The target is a bacterial DUF4911 domain-containing protein.

Target sequence: MPVPLPTIDDDALVWRRIRVPERDVGFVRGVLEASEGLACMFAEKGGDLMLVSPSSQEQRLDEVIDDLRVELGAIVTERGANGGRKREPSSDGHA

Starting nanobody sequence: QVQLQESGGGLVQAGGSLRLSCAASEHTYILSSGGWFRQAPGKEREFVAAIFWNGGSTYYADSVKGRFTISRDNAKRTQYLQMSSLKPEDTAVYYCAADILDEPLRDEDDYEYWGQGTQVTVSS

All structures and binding effects described here are computed predictions, not experimental findings.

## Trial 1: Y29S

The Y29S substitution in CDR1 is predicted to be roughly neutral for affinity. The tyrosine rests against the target's helical residues D62, E63 and D66, whereas serine only grazes target D66 and R69. The pose shifts and binder I30 trades target D66 for D62, which may help compensate for the missing ring. The starting design remains the current lead.

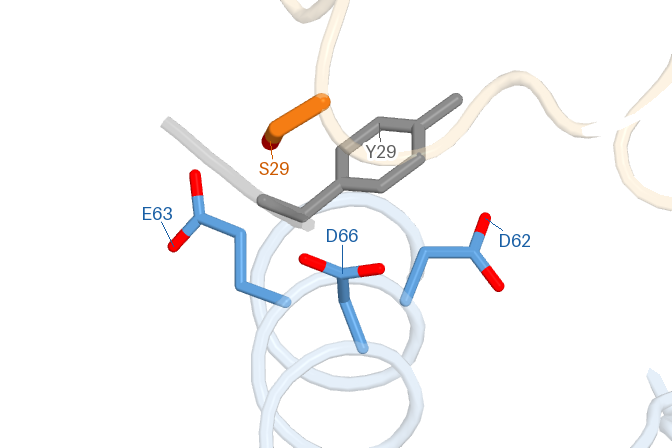
Y29S near target D62, E63 and D66, with the old side chain gray, the new one orange and target residues blue. Dashes in these pictures mark polar contacts in a single prediction; a bond that most other predictions lack is treated as absent in the text.

## Trial 2: H27Y, I100N, Y113A

Introducing H27Y in CDR1 with I100N and Y113A in CDR3 is expected to lower binding sharply. In the current lead, H27 hydrogen-bonds to target Q59, I100 lies against target R16, D62 and R79, and Y113 has no lasting contact. The variant cannot be placed reliably. Losing isoleucine's nonpolar surface is a plausible cause, but it is not tested alone.

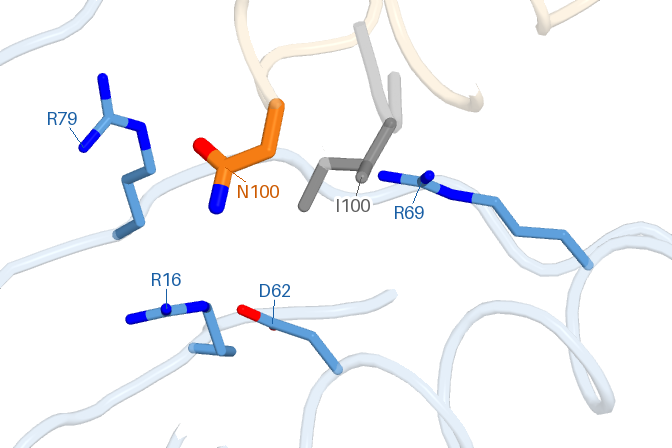
I100N with target R16, D62, R69 and R79.

## Trial 3: N54I

With N54I in CDR2, predicted affinity is diminished versus the current lead. The asparagine only brushes target A74 and I75, yet the isoleucine variant has no dependable pose. Such light contacts do not explain the loss.

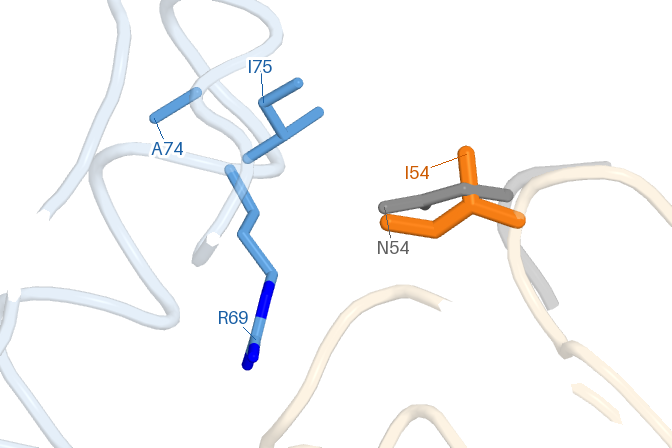
N54I near target R69, A74 and I75.

## Trial 4: F52L

According to the model, F52L in CDR2 likely enhances binding. Neither side chain holds a contact with the target, so the effect is probably indirect. As the pose shifts, binder Y29 gains a hydrogen bond to target E63, and binder E112 a salt bridge to target R79. Binder I30 moves from target D66 to D62, while binder D102 loses its packing against target V76. F52L is carried forward.

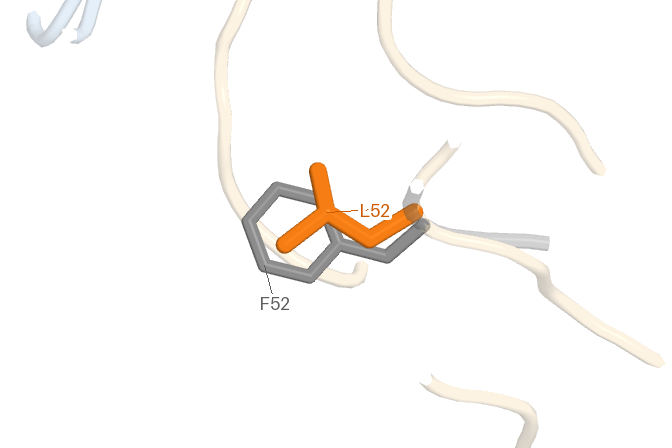
F52L, with no target residue close enough to draw.

## Trial 5: Y29S, L101V, P104V

The variant combining Y29S, L101V and P104V has stronger modelled binding than the current lead. In CDR3, L101 lies along target strand residues V76, E78 and R79. In the shifted pose, valine keeps these and adds T77, and its compact, branched shape may suit the strand. Binder position 29 gives up its hydrogen bond to target E63, and position 104 makes no stable contact either way. No single substitution can be credited, and all three enter the current lead.

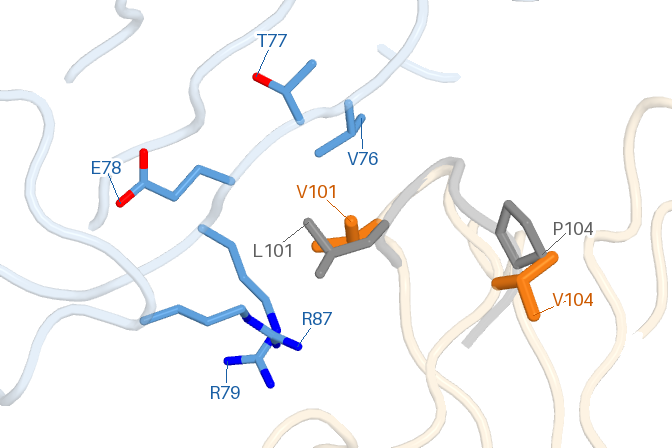
L101V and P104V with target V76, T77, E78, R79 and R87.

## Trial 6: H27T, I30E, Y111W

Here H27T, I30E and Y111W greatly lower predicted binding. Before the change, binder H27 hydrogen-bonds to target Q59, binder I30 sits against target D62, and Y111 in CDR3 skims target R79. No credible pose emerges afterward. Glutamate at position 30 would bring negative charge to an acidic helix face, so repulsion may contribute.

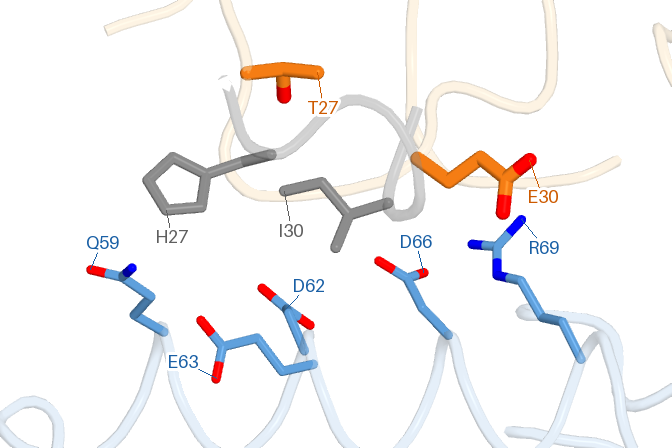
I30E and H27T with target Q59, D62, E63, D66 and R69.

## Trial 7: W53E, V101L, D102E

The W53E, V101L and D102E substitutions are predicted to reduce affinity severely. Binder D102 forms a salt bridge with target R69 and a side-chain hydrogen bond to the backbone of target V76. Glutamate, one carbon longer, loses both, although the backbone-to-backbone bond survives.

E53 in CDR2 now pairs with target R69, and L101 touches the same residues as valine did. The pose shifts, adding contacts from binder Q1 and L31 but removing some from I30 and I100. Side-chain length may matter at position 102, though its effect is not isolated.

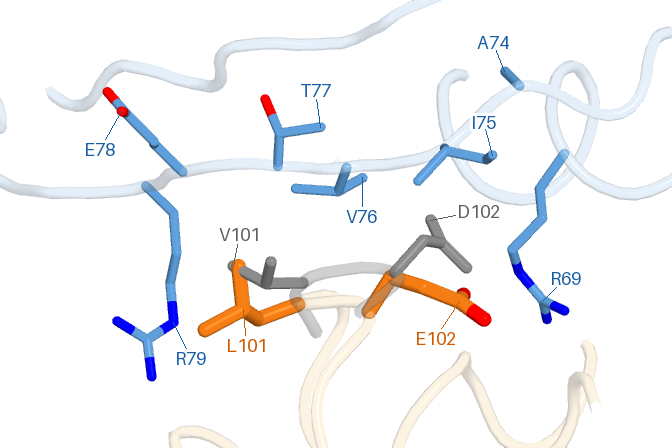
V101L and D102E with target R69 and A74 through R79.

## Trial 8: V101T

Introducing V101T is expected to lower binding. Threonine has nearly valine's shape but replaces a methyl group with a hydroxyl. Of the packing along target V76 through R79, only that with T77 remains, suggesting that this stretch prefers a nonpolar partner. Valine stays.

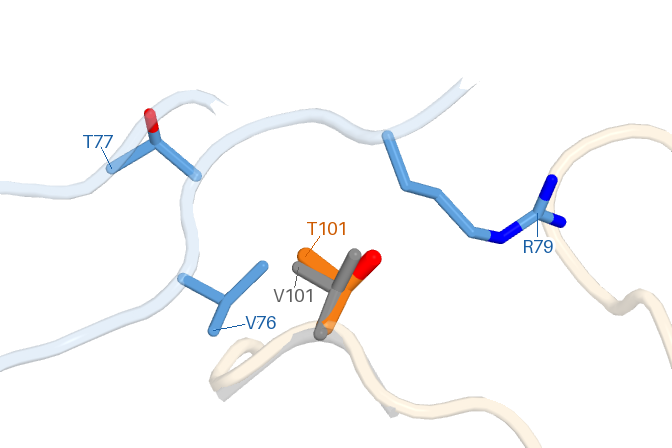
V101T with target V76, T77 and R79, the old binder laid onto the new pose.

## Trial 9: S32A, E103A

With S32A in CDR1 and E103A in CDR3, computed affinity improves over the current lead. The serine's hydrogen bond to target R69 gives way to a faint touch, position 103 has no persistent contact in either form, and binder I30 gains packing against target E63. That packing, or less negative charge near an acidic surface, may outweigh the lost bond. Both substitutions are kept.

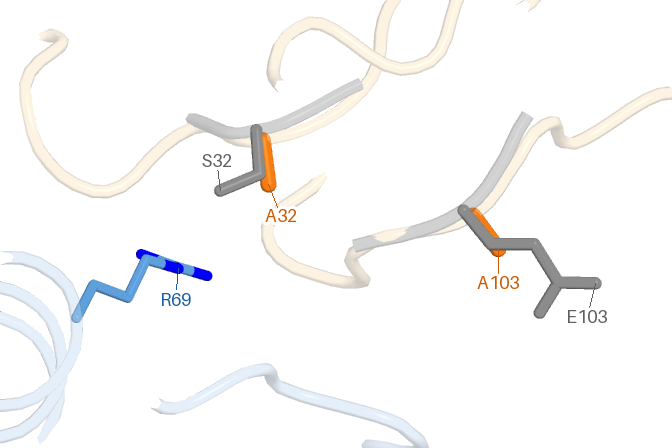
S32A and E103A with target R69.

## Trial 10: R106L

The model indicates that R106L in CDR3 likely diminishes binding. Neither residue engages the target consistently, but binder V101 loses its contact with target T77. The arginine may help shape the loop, though the contacts do not establish this.

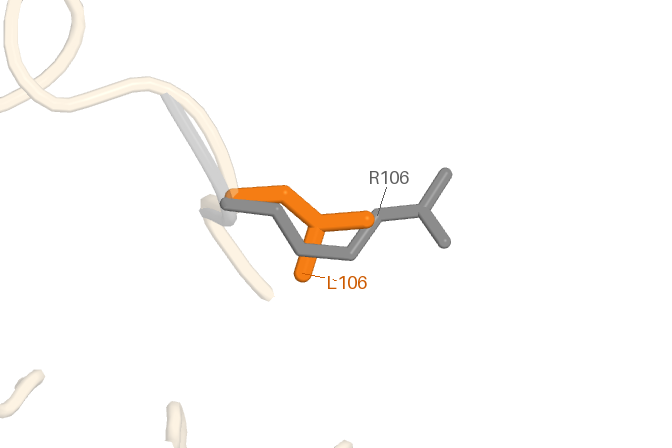
R106L, with the old binder laid onto the new pose and no target residue near enough to draw.

## Trial 11: I100S, D102G, E112D

The variant carrying I100S, D102G and E112D in CDR3 has far weaker predicted binding than the current lead. It has no reliable pose. Serine lacks the bulk that I100 sets against target R16 and R79, and glycine cannot form the salt bridge to target R69. E112D preserves a negative charge at a position close to target E58. The first two changes are the likelier causes.

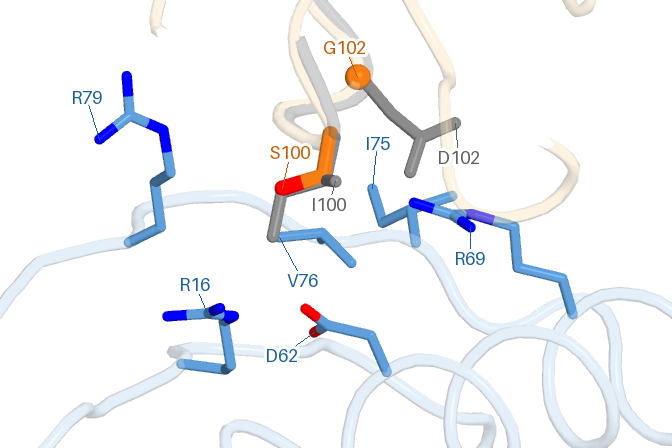
I100S and D102G laid onto the earlier design's pose, with target R16, D62, R69, I75, V76 and R79.

## Trial 12: S29Y, I100L, Y111W

Here S29Y, I100L and Y111W lower modelled binding steeply. Binder S29 and Y111 touch the target only lightly, and both become bulkier. Leucine stays hydrophobic but branches differently from isoleucine, which could spoil the fit against target R16 and R79. With no trustworthy pose, the cause stays open.

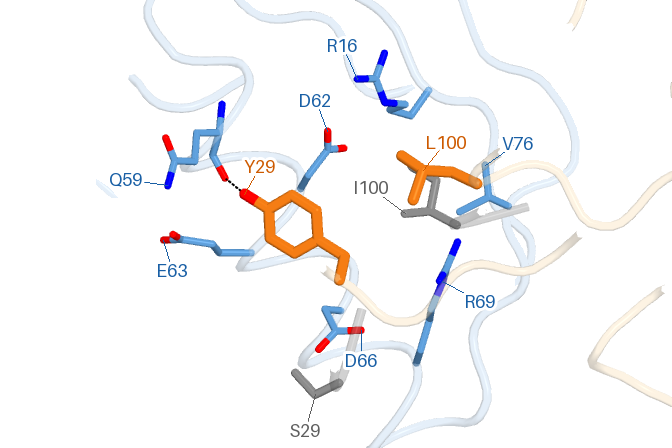
I100L and S29Y with target residues including R16, D62, E63, D66 and R69.

## Trial 13: D102Y, D110L, Y111F

The D102Y, D110L and Y111F substitutions in CDR3 are predicted to reduce affinity greatly. The variant's placement is uncertain, but tyrosine would put a large neutral ring where aspartate pairs with target R69. Binder D110 bonds to target R79 through backbone and Y111 only grazes it, so their roles are harder to judge.

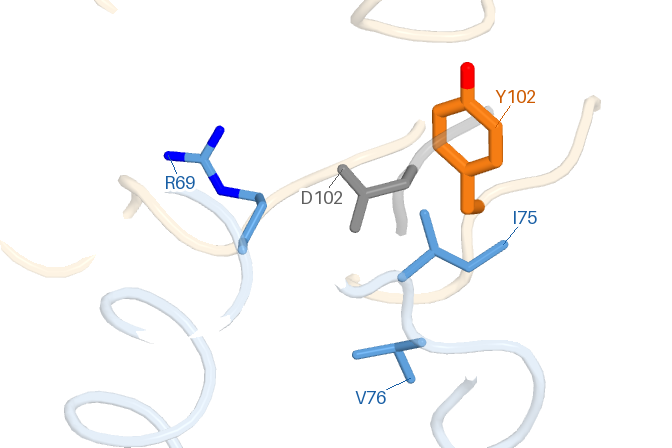
D102Y with target R69, I75 and V76.

## Trial 14: D107N

Introducing D107N in CDR3 is expected to leave binding essentially intact. Neither the acid nor its similarly sized amide has a regular target contact. Binder V101 loses target T77, as with R106L, so that loss alone probably does not explain trial 10. The current lead keeps D107.

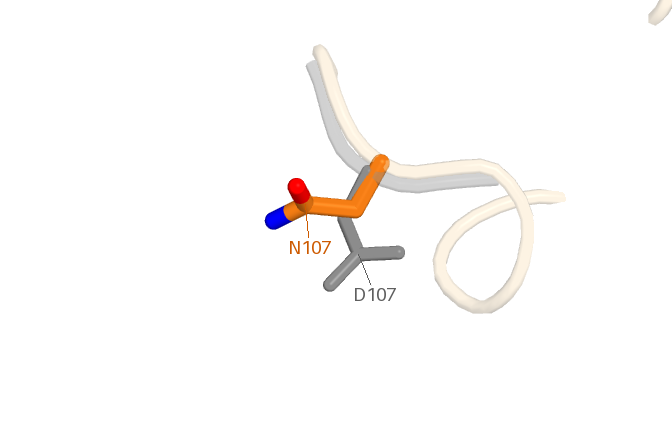
D107N, with no target residue within drawing range.

## Trial 15: S29H, I100E

By the model's account, combining S29H and I100E likely diminishes binding by a wide margin. Histidine enlarges a residue that skims target D66 and R69, while glutamate replaces the isoleucine lying against target R16 and R79. No convincing pose results. Arginines offer hydrocarbon stems as well as charge, so nonpolar packing may matter more here than an added acid.

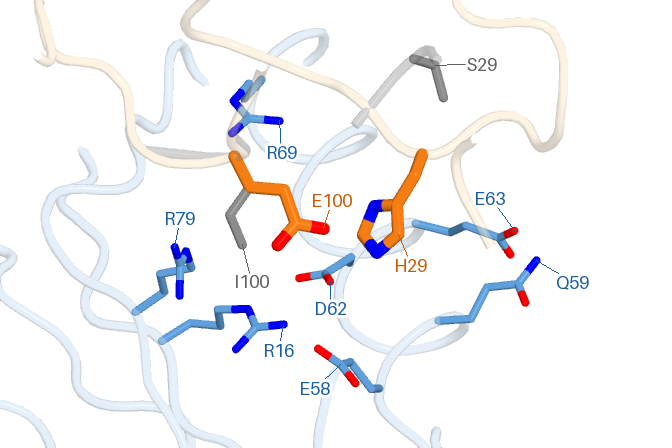
I100E and S29H laid onto the earlier design's pose, with target residues including R16, D62, R69 and R79.

## Trial 16: N54I, D107N

The variant with N54I and D107N has much weaker computed binding than the current lead. Neither position holds a target contact before or after, so contacts offer no explanation. Suspicion falls on N54I, which was unfavorable alone in the starting design, whereas D107N alone was about neutral.

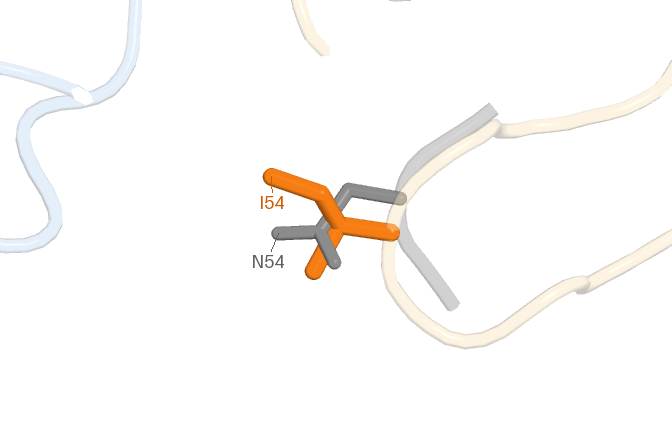
N54I, with no target residue close enough to show.

## The final design

The best design is the one from trial 9, carrying Y29S, S32A, F52L, L101V, E103A and P104V. It is predicted to bind far better than the start, with moderate confidence in the modelled interface.

Final sequence: QVQLQESGGGLVQAGGSLRLSCAASEHTSILASGGWFRQAPGKEREFVAAILWNGGSTYYADSVKGRFTISRDNAKRTQYLQMSSLKPEDTAVYYCAADIVDAVLRDEDDYEYWGQGTQVTVSS

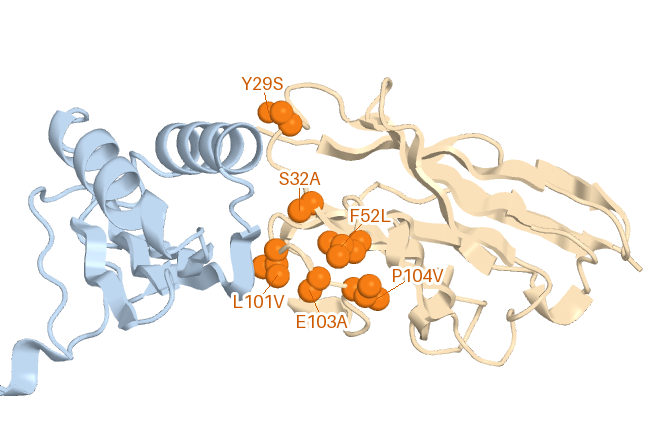
The final complex, with the target pale blue, the binder pale orange and side chains that differ from the start as orange spheres.

## What this target wants

The predictions favor an interface carried by binder positions 99 to 102. Aspartates at 99 and 102 pair with target R79 and R69 respectively, and the latter also bonds to the backbone of target V76. Between them sit branched nonpolar residues: isoleucine at 100 against target R16 and R79, and valine at 101 along the strand. Binder I30 covers helical target residues D62 and E63, and binder D110 adds a backbone hydrogen bond to target R79.

Leucine is favored at binder position 52, apparently indirectly, and small residues are accommodated at 29 and 32. The predictions argue against V101T, N54I and R106L, each tested alone. Less directly, since the evidence comes from combined substitutions, they discourage replacing binder I100 or D102, or placing an acid at position 30.